The binder, an antibody Fv, covers a mostly helical surface of a DUF721 domain-containing protein from Marinilabiliaceae. The site runs from a hydrophobic patch, across a helix bearing lysine and glutamate side chains, to the loop that follows that helix.

Target sequence: MERKDAQHIKSIIKEYLSQNRDLDHKMLENRVVRSWEKVIGKTVARATTNIYVYQGTLYLSINSSVMRNELLMLKDKIMQALNEEVGHQIVTAIVIR

Starting design: VH: EVQLQESGPSLVKPSQTLSLTCSVTGDSVTSNFWSWIRKFPGNKLEYMGYISSGGSTRYHPSLKSRISITRDTSKNQYYLQLNSVTTEDTATYYCARTPNDYWGQGTSVTVSS VL: DIVLTQSPATLSVTPGDSVSLSCRASQSVFNPLHWYQQKSHESPRLLIKYASTLESGIPSRFSGSGSGTDFTLSINSVETEDFGMYFCQQSFDKPRTFGGGTKLEIK

Backbone model:
Amino acid sequence: MERKDAQHIKSIIKEYLSQNRDLDHKMLENRVVRSWEKVIGKTVARATTNIYVYQGTLYLSINSSVMRNELLMLKDKIMQALNEEVGHQIVTAIVIR
Amino acid sequence: EVQLQESGPSLVKPSQTLSLTCSVTGDSVTSNFWSWIRKFPGNKLEYMGYISSGGSTRYHPSLKSRISITRDTSKNQYYLQLNSVTTEDTATYYCARTPNDYWGQGTSVTVSS
Amino acid sequence: DIVLTQSPATLSVTPGDSVSLSCRASQSVFNPLHWYQQKSHESPRLLIKYASTLESGIPSRFSGSGSGTDFTLSINSVETEDFGMYFCQQSFDKPRTFGGGTKLEIK
């Protein structure tokens, strides 16, 4: 009886922590997106038509072929700057379309 | 309000290890990036490195072979170790939160025989 | 390493003057360029973050402008409390680097 109560309590705690971990991760992904303009500046941000994070990859749609080519050469530096801005290693790859 | 306080020895002999502690209040060492910065005589500032929220570290390339930044989350402290110091390591050492919006008061360290 | 070159090295002014301090990067740092003030016997204080954003609690006589490689810190009507060292710092590329500083001193 007492053992079953302790296992139930542990299960409830585990479920709660998992749900909070998922929310924290989503909040960090949103912070990456919100930090885009801070890192890259207004000019590139205005040329960015879509931006989102999925499974650790940052997807960017840039409506200038010159800017896309310049950003492609800077992927690693951009990734490091964004992760530093949010304080966590959230972005592990960048795709520019 | 976030506060940072450096502590450690003010004098270290050449070839020894410099060890400093940063005590943090008002924020968690697991919430942000936490850095060490030093100011040499002559007002030159050097960013030595940081420890991330997840515990990963990044060091200035010139220091990489002899620097270590660690933390103790239960004490809410992070640490600097700089091995094999020389007189060129004489500086005021600061801990700071990234983006460097909060700094400790600084601790003066002299490396001398 | 990205080199930040600050000019002038020393700027002598009378309170009430308006001044501009320059920071030039050896290659583009985009937007993460920050300005600090350090008075004698004090820790550095963040004034401007991300080129132009005034940090909370900093007087509005301070402003920042620029992007990429050329950045300016402006002080309108310098006050006696403003004398000291000013540093720029980039956080786009690794290692993070500081400029050599500009000393603002009384004429």

All structures and changes in binding described here are computational predictions, unconfirmed by measurement. Numbering is sequential along each chain and follows no antibody scheme. Binder residues are marked heavy or light, and unmarked residues belong to the target. Each variant is made from the best design so far, called the template.

If the binder is given light K94D, in CDR-L3, it is predicted to bind the target worse. The lysine forms a salt bridge with target E84, whereas the aspartate only grazes Q80, and heavy Y50 also loses its hydrogen bond and packing with E84. Reversing the charge probably makes the surroundings less hospitable to this glutamate. The starting design remains the template.

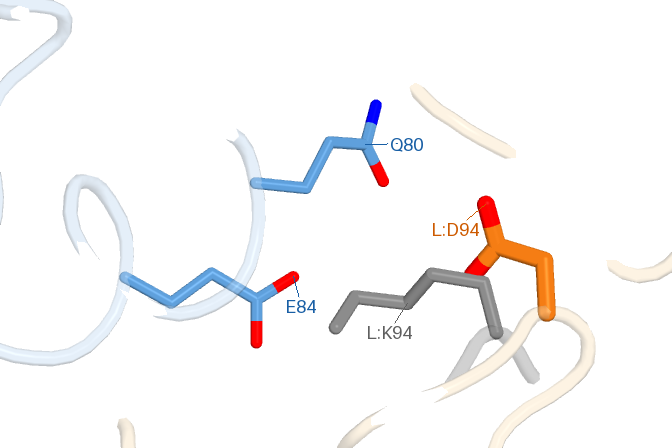
Light K94D near target Q80 and E84, with the old side chain gray, the new one orange and target residues blue. Dashes in these pictures mark polar contacts in a single prediction; only those that persist from model to model count as bonds in the text.

In the variant combining heavy S53D and G54R (CDR-H2) with light S52D (CDR-L2), the predicted hold on the target is stronger. Heavy S53 hydrogen-bonds to the G87 backbone and rests against H88; the aspartate keeps that packing and bonds instead to H88 and the Q89 backbone. Heavy R54 lies against Q89 and bonds to its backbone, where glycine makes no lasting contact. Nearby, heavy S31 gains a backbone hydrogen bond to H88, and heavy F33 and S52 engage Q89. Light D52 merely brushes K42. A fuller grip on the target loop plausibly explains the gain, and all three mutations are carried forward.

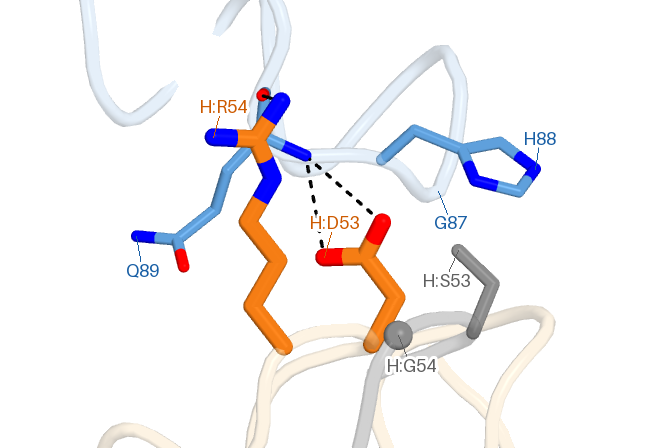
Heavy S53D and G54R beside target G87, H88 and Q89.

Heavy R54I is expected to leave complex formation about unaffected. Isoleucine still packs against Q89, although the hydrogen bonds to that residue from heavy positions 54 and 52 disappear. The arginine's charge and hydrogen bond therefore seem dispensable. The template is unchanged.

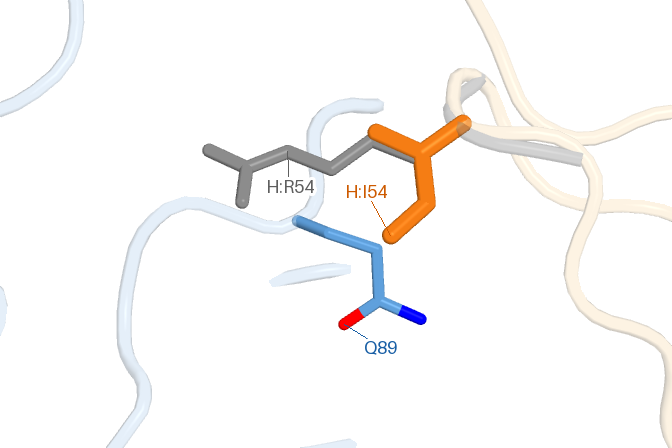
Heavy R54I beside target Q89.

Relative to the template, heavy S52N in CDR-H2 is predicted to give a roughly equivalent binder. Asparagine preserves the serine's hydrogen bond to Q89, while heavy F33 and S56 lose their contacts with that glutamine, apparently at little cost. Serine is retained.

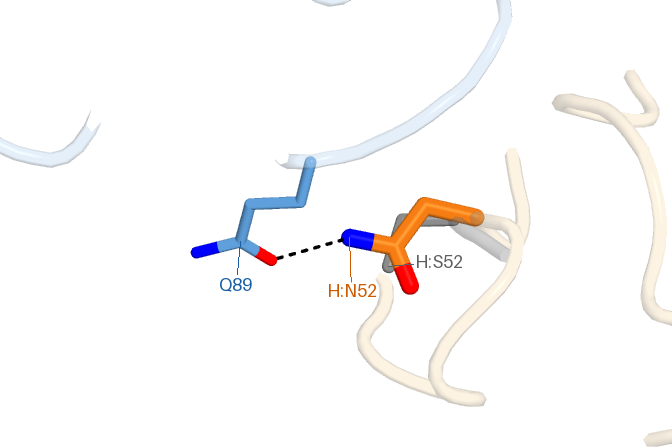
Heavy S52N beside target Q89.

Following the reversion light D52S, the modelled complex is about equally stable. Only a marginal contact with K42 is lost, which suggests that the earlier gain comes from the heavy-chain pair. The template keeps light D52.

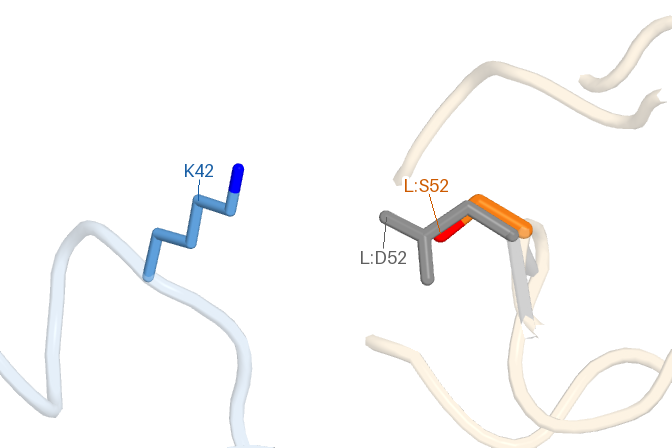
Light D52S near target K42.

Given heavy Y50H, heavy R54N and light N31S together, the binder is predicted to bind worse. In CDR-H2, the shorter histidine scarcely reaches E84, giving up the tyrosine's hydrogen bond and packing. Heavy N54 still touches Q89, but neither it nor heavy S52 bonds to it. In CDR-L1, serine exchanges the asparagine's contacts along K38, V39 and G41 for a hydrogen bond to the G41 backbone. Each loss could contribute, and the set is discarded.

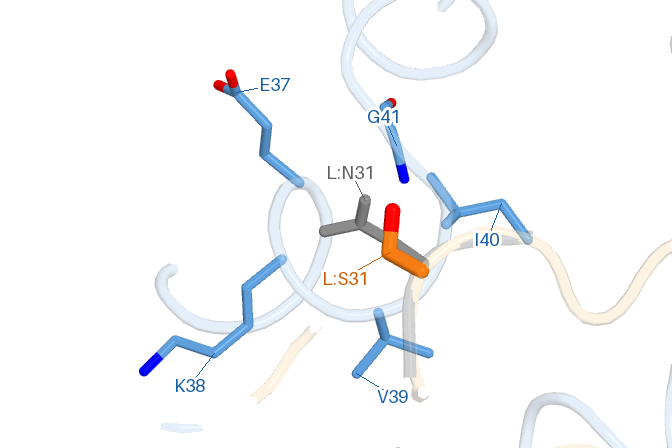
Light N31S beside target residues E37 to G41.

In the heavy P99R variant, altered in CDR-H3, the binder's hold is computed to be stronger. Proline makes no consistent contact with the target. Arginine reaches E85, packing against it, forming a salt bridge and hydrogen-bonding to its backbone. These gains appear to outweigh its closeness to the like charge of target R31. Heavy R99 joins the template.

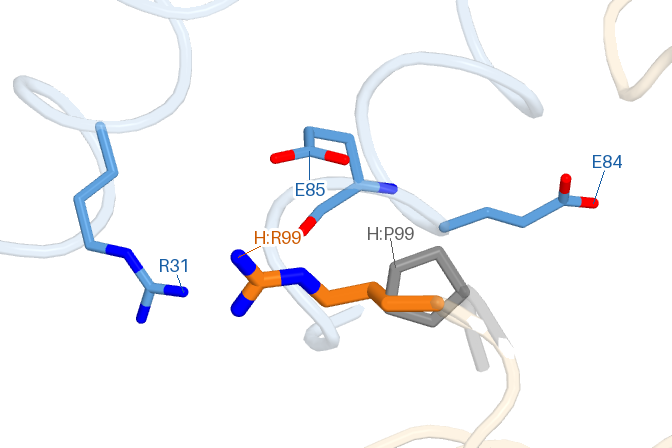
Heavy P99R with target R31, E84 and E85.

Combining heavy D53L with light P32F and light Y50R is predicted to disfavor complex formation severely. In the template, heavy D53 bonds to H88 and Q89, light P32 (CDR-L1) rests on V39, and light Y50 (CDR-L2) lies against K38, V39 and E85, hydrogen-bonding to the last. The variant cannot be placed reliably on the target, so its contacts are unknown. Lost hydrogen bonds and crowding near V39 are possible causes. None of these mutations is kept.

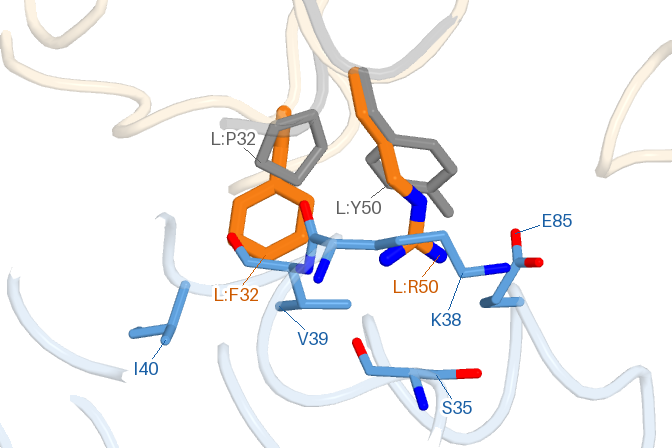
Light Y50R and P32F laid onto the template's pose, near target K38, V39 and E85.

Compared with the template, heavy S52D is expected to make an equivalent binder. Like serine, aspartate touches and hydrogen-bonds to Q89, though the bond from heavy S56 to Q89 is lost. The added charge brings no evident benefit and is not adopted.

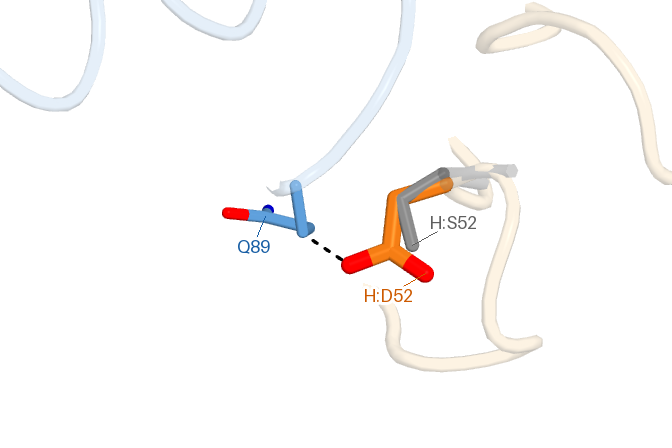
Heavy S52D beside target Q89.

After heavy S52T, the predicted complex is about as stable as before. Threonine keeps a hydroxyl group and the same contacts with Q89. Hydrogen bonds from heavy S56 to Q89 and from heavy R58 to Q80 drop out, suggesting that neither is essential. Serine stays.

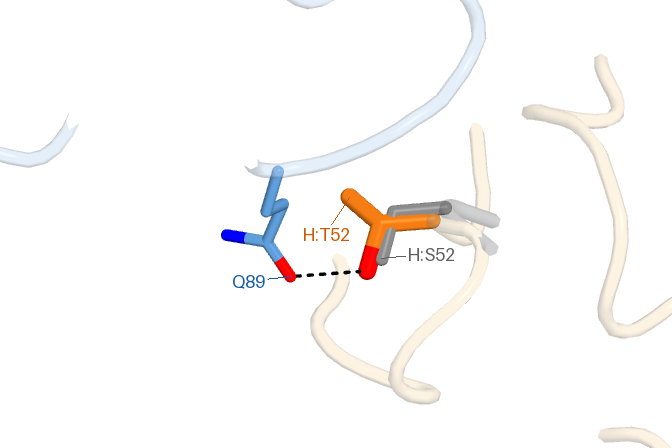
Heavy S52T beside target Q89.

With heavy T30P, in CDR-H1, the binder is expected to bind no differently. Threonine only skims H88 and proline makes no lasting contact, as befits a position at the rim of the interface. The template stands.

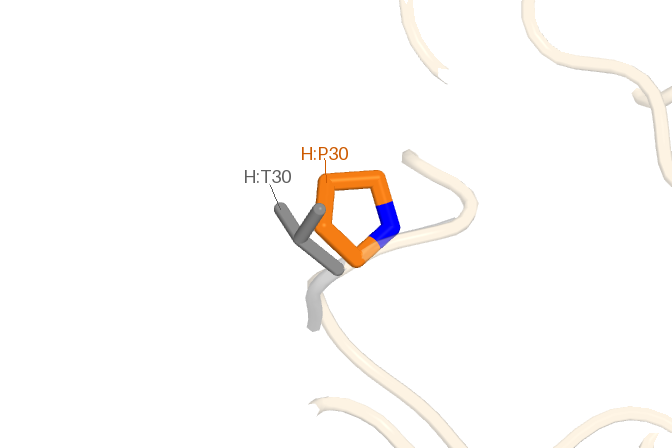
Heavy T30P, with no target residue close enough to be drawn.

In the variant carrying heavy D53L, heavy R54F and light N31Q, the predicted hold is far weaker. Leucine cannot make the aspartate's hydrogen bonds and hardly reaches G87, while phenylalanine leaves Q89 to lie against H88. Light Q31 still packs against K38 and G41, with a backbone hydrogen bond to V39 in place of the bond to K38. The binder shifts on the target: heavy S31 and F33 lose H88, heavy F33 also loses N83, and light F92 picks up A81. Disruption of the polar contacts with the loop is a plausible cause, although no mutation is isolated. The variant is set aside.

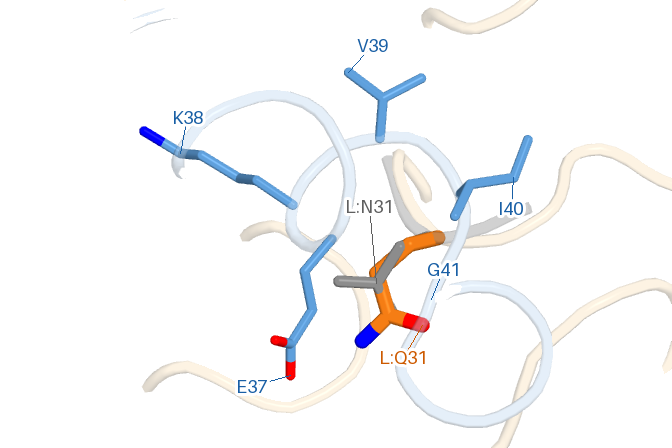
Light N31Q near target residues E37 to G41, with the template laid onto the variant's pose.

Light F30R, in CDR-L1, has little predicted effect on complex formation. Arginine packs against I40 and L74 as phenylalanine does, and adds a hydrogen bond to the I40 backbone. Its long aliphatic stem apparently stands in for the ring on this hydrophobic patch. Phenylalanine is retained.

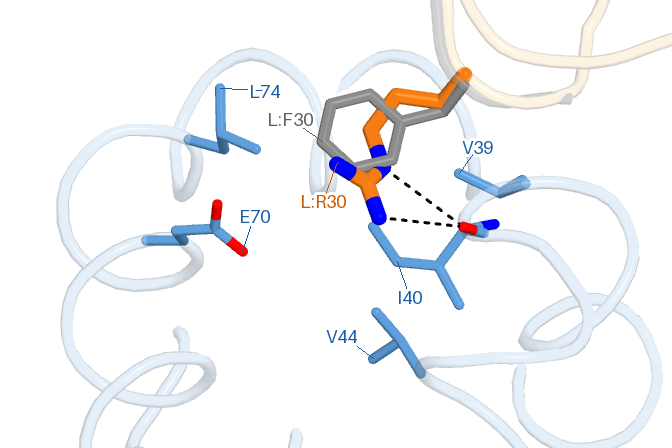
Light F30R with target V39, I40, V44, E70 and L74.

Relative to the template, heavy D53P, R54K and S56Q together make a poorer binder in the predictions. The original residues all hydrogen-bond to the target loop. Proline and lysine only graze G87 and H88, respectively, and glutamine makes no persistent contact. Heavy S31 and F33 again lose H88, and new packing of light F30 on L71 and light F92 on A81 seems insufficient to compensate. The template is unchanged.

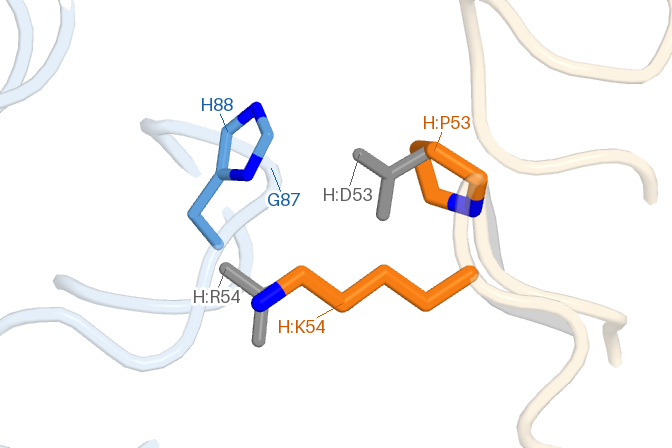
Heavy D53P and R54K near target G87 and H88, with the template laid onto the variant's pose.

Following heavy R54N alone, the complex is predicted to be about equally stable. As with isoleucine, packing against Q89 survives while the hydrogen bonds from heavy positions 54 and 52 do not. This points to heavy Y50H, light N31S or both as the liability in the earlier combination. Arginine stays.

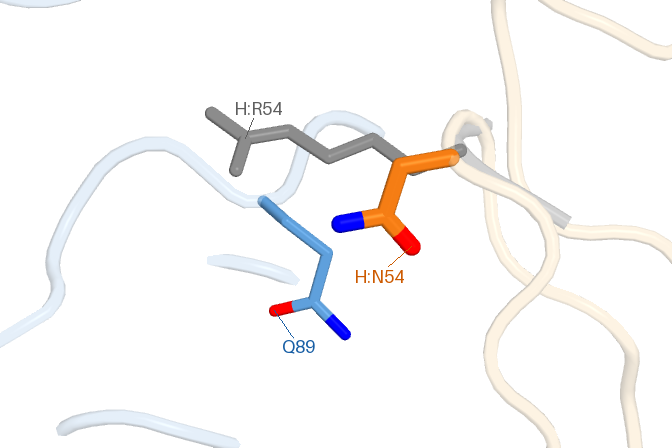
Heavy R54N beside target Q89.

If the binder is given light P32A, it is expected to bind the target better. Proline sits against V39, whereas alanine makes only glancing contact, and light N31 stops packing against K38. The contacts do not explain the gain, although removing the proline ring might let CDR-L1 settle more comfortably. Light A32 enters the template.

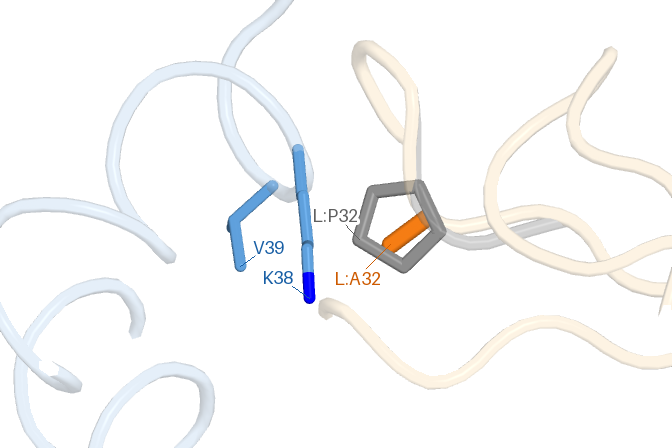
Light P32A near target K38 and V39.

With heavy D53S, light A32K and light Y50E, the binder's hold is expected to be far weaker. No dependable model of the complex emerges, so the new contacts are unknown. Serine may fail to maintain the aspartate's bonds to H88 and Q89, lysine brings bulk and charge beside V39, and glutamate replaces a tyrosine bonded to E85 with a charge that could repel it. The mutations are not kept.

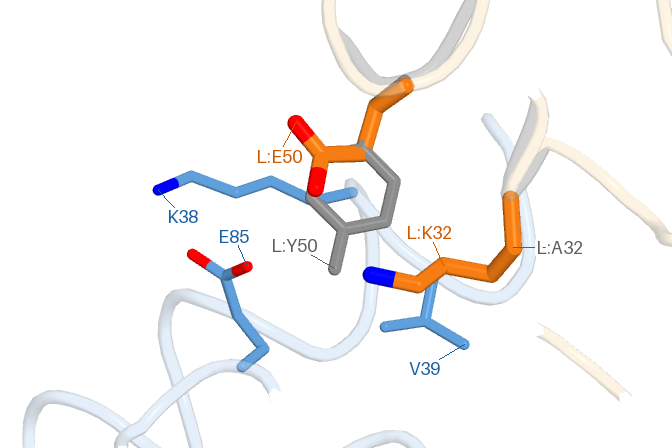
Light Y50E and A32K laid onto the template's pose, near target K38, V39 and E85.

The best design overall carries heavy S53D, G54R and P99R with light P32A and S52D. It is predicted to bind far better than the starting design, and its interface is modelled with confidence.

Final design: VH: EVQLQESGPSLVKPSQTLSLTCSVTGDSVTSNFWSWIRKFPGNKLEYMGYISDRGSTRYHPSLKSRISITRDTSKNQYYLQLNSVTTEDTATYYCARTRNDYWGQGTSVTVSS VL: DIVLTQSPATLSVTPGDSVSLSCRASQSVFNALHWYQQKSHESPRLLIKYADTLESGIPSRFSGSGSGTDFTLSINSVETEDFGMYFCQQSFDKPRTFGGGTKLEIK

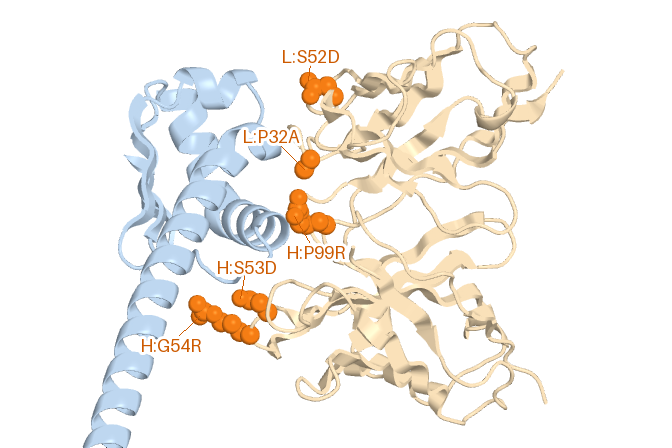
The final complex, with the target pale blue, the binder pale orange and side chains that differ from the start as orange spheres.

The predictions favor a binder that meets the target's helical glutamates with positive charge and hydrogen-bond donors: light K94, light R96 and heavy Y50 at E84, and heavy R99 and light Y50 at E85. At the H88 and Q89 loop they favor a polar CDR-H2, supported by the ring of heavy F33. Aspartate appears preferred at heavy 53, since every variant replacing it fares worse, though always alongside other mutations. Heavy 52 accepts several small polar side chains, and heavy 54 accepts arginine, isoleucine or asparagine.

On the hydrophobic patch, the models favor a side chain at light 30 long enough to cover I40 and L74, and alanine over proline at light 32. Light N31 bonds to the adjacent target backbone, light F92 covers L74, K77 and I78, and light D93 pairs with K77. The predictions argue against an acid at light 94 and, less certainly because the mutations come in groups, against removing the hydrogen bonds of heavy 53, placing a bulky residue at light 32 or replacing light Y50 with a charged side chain.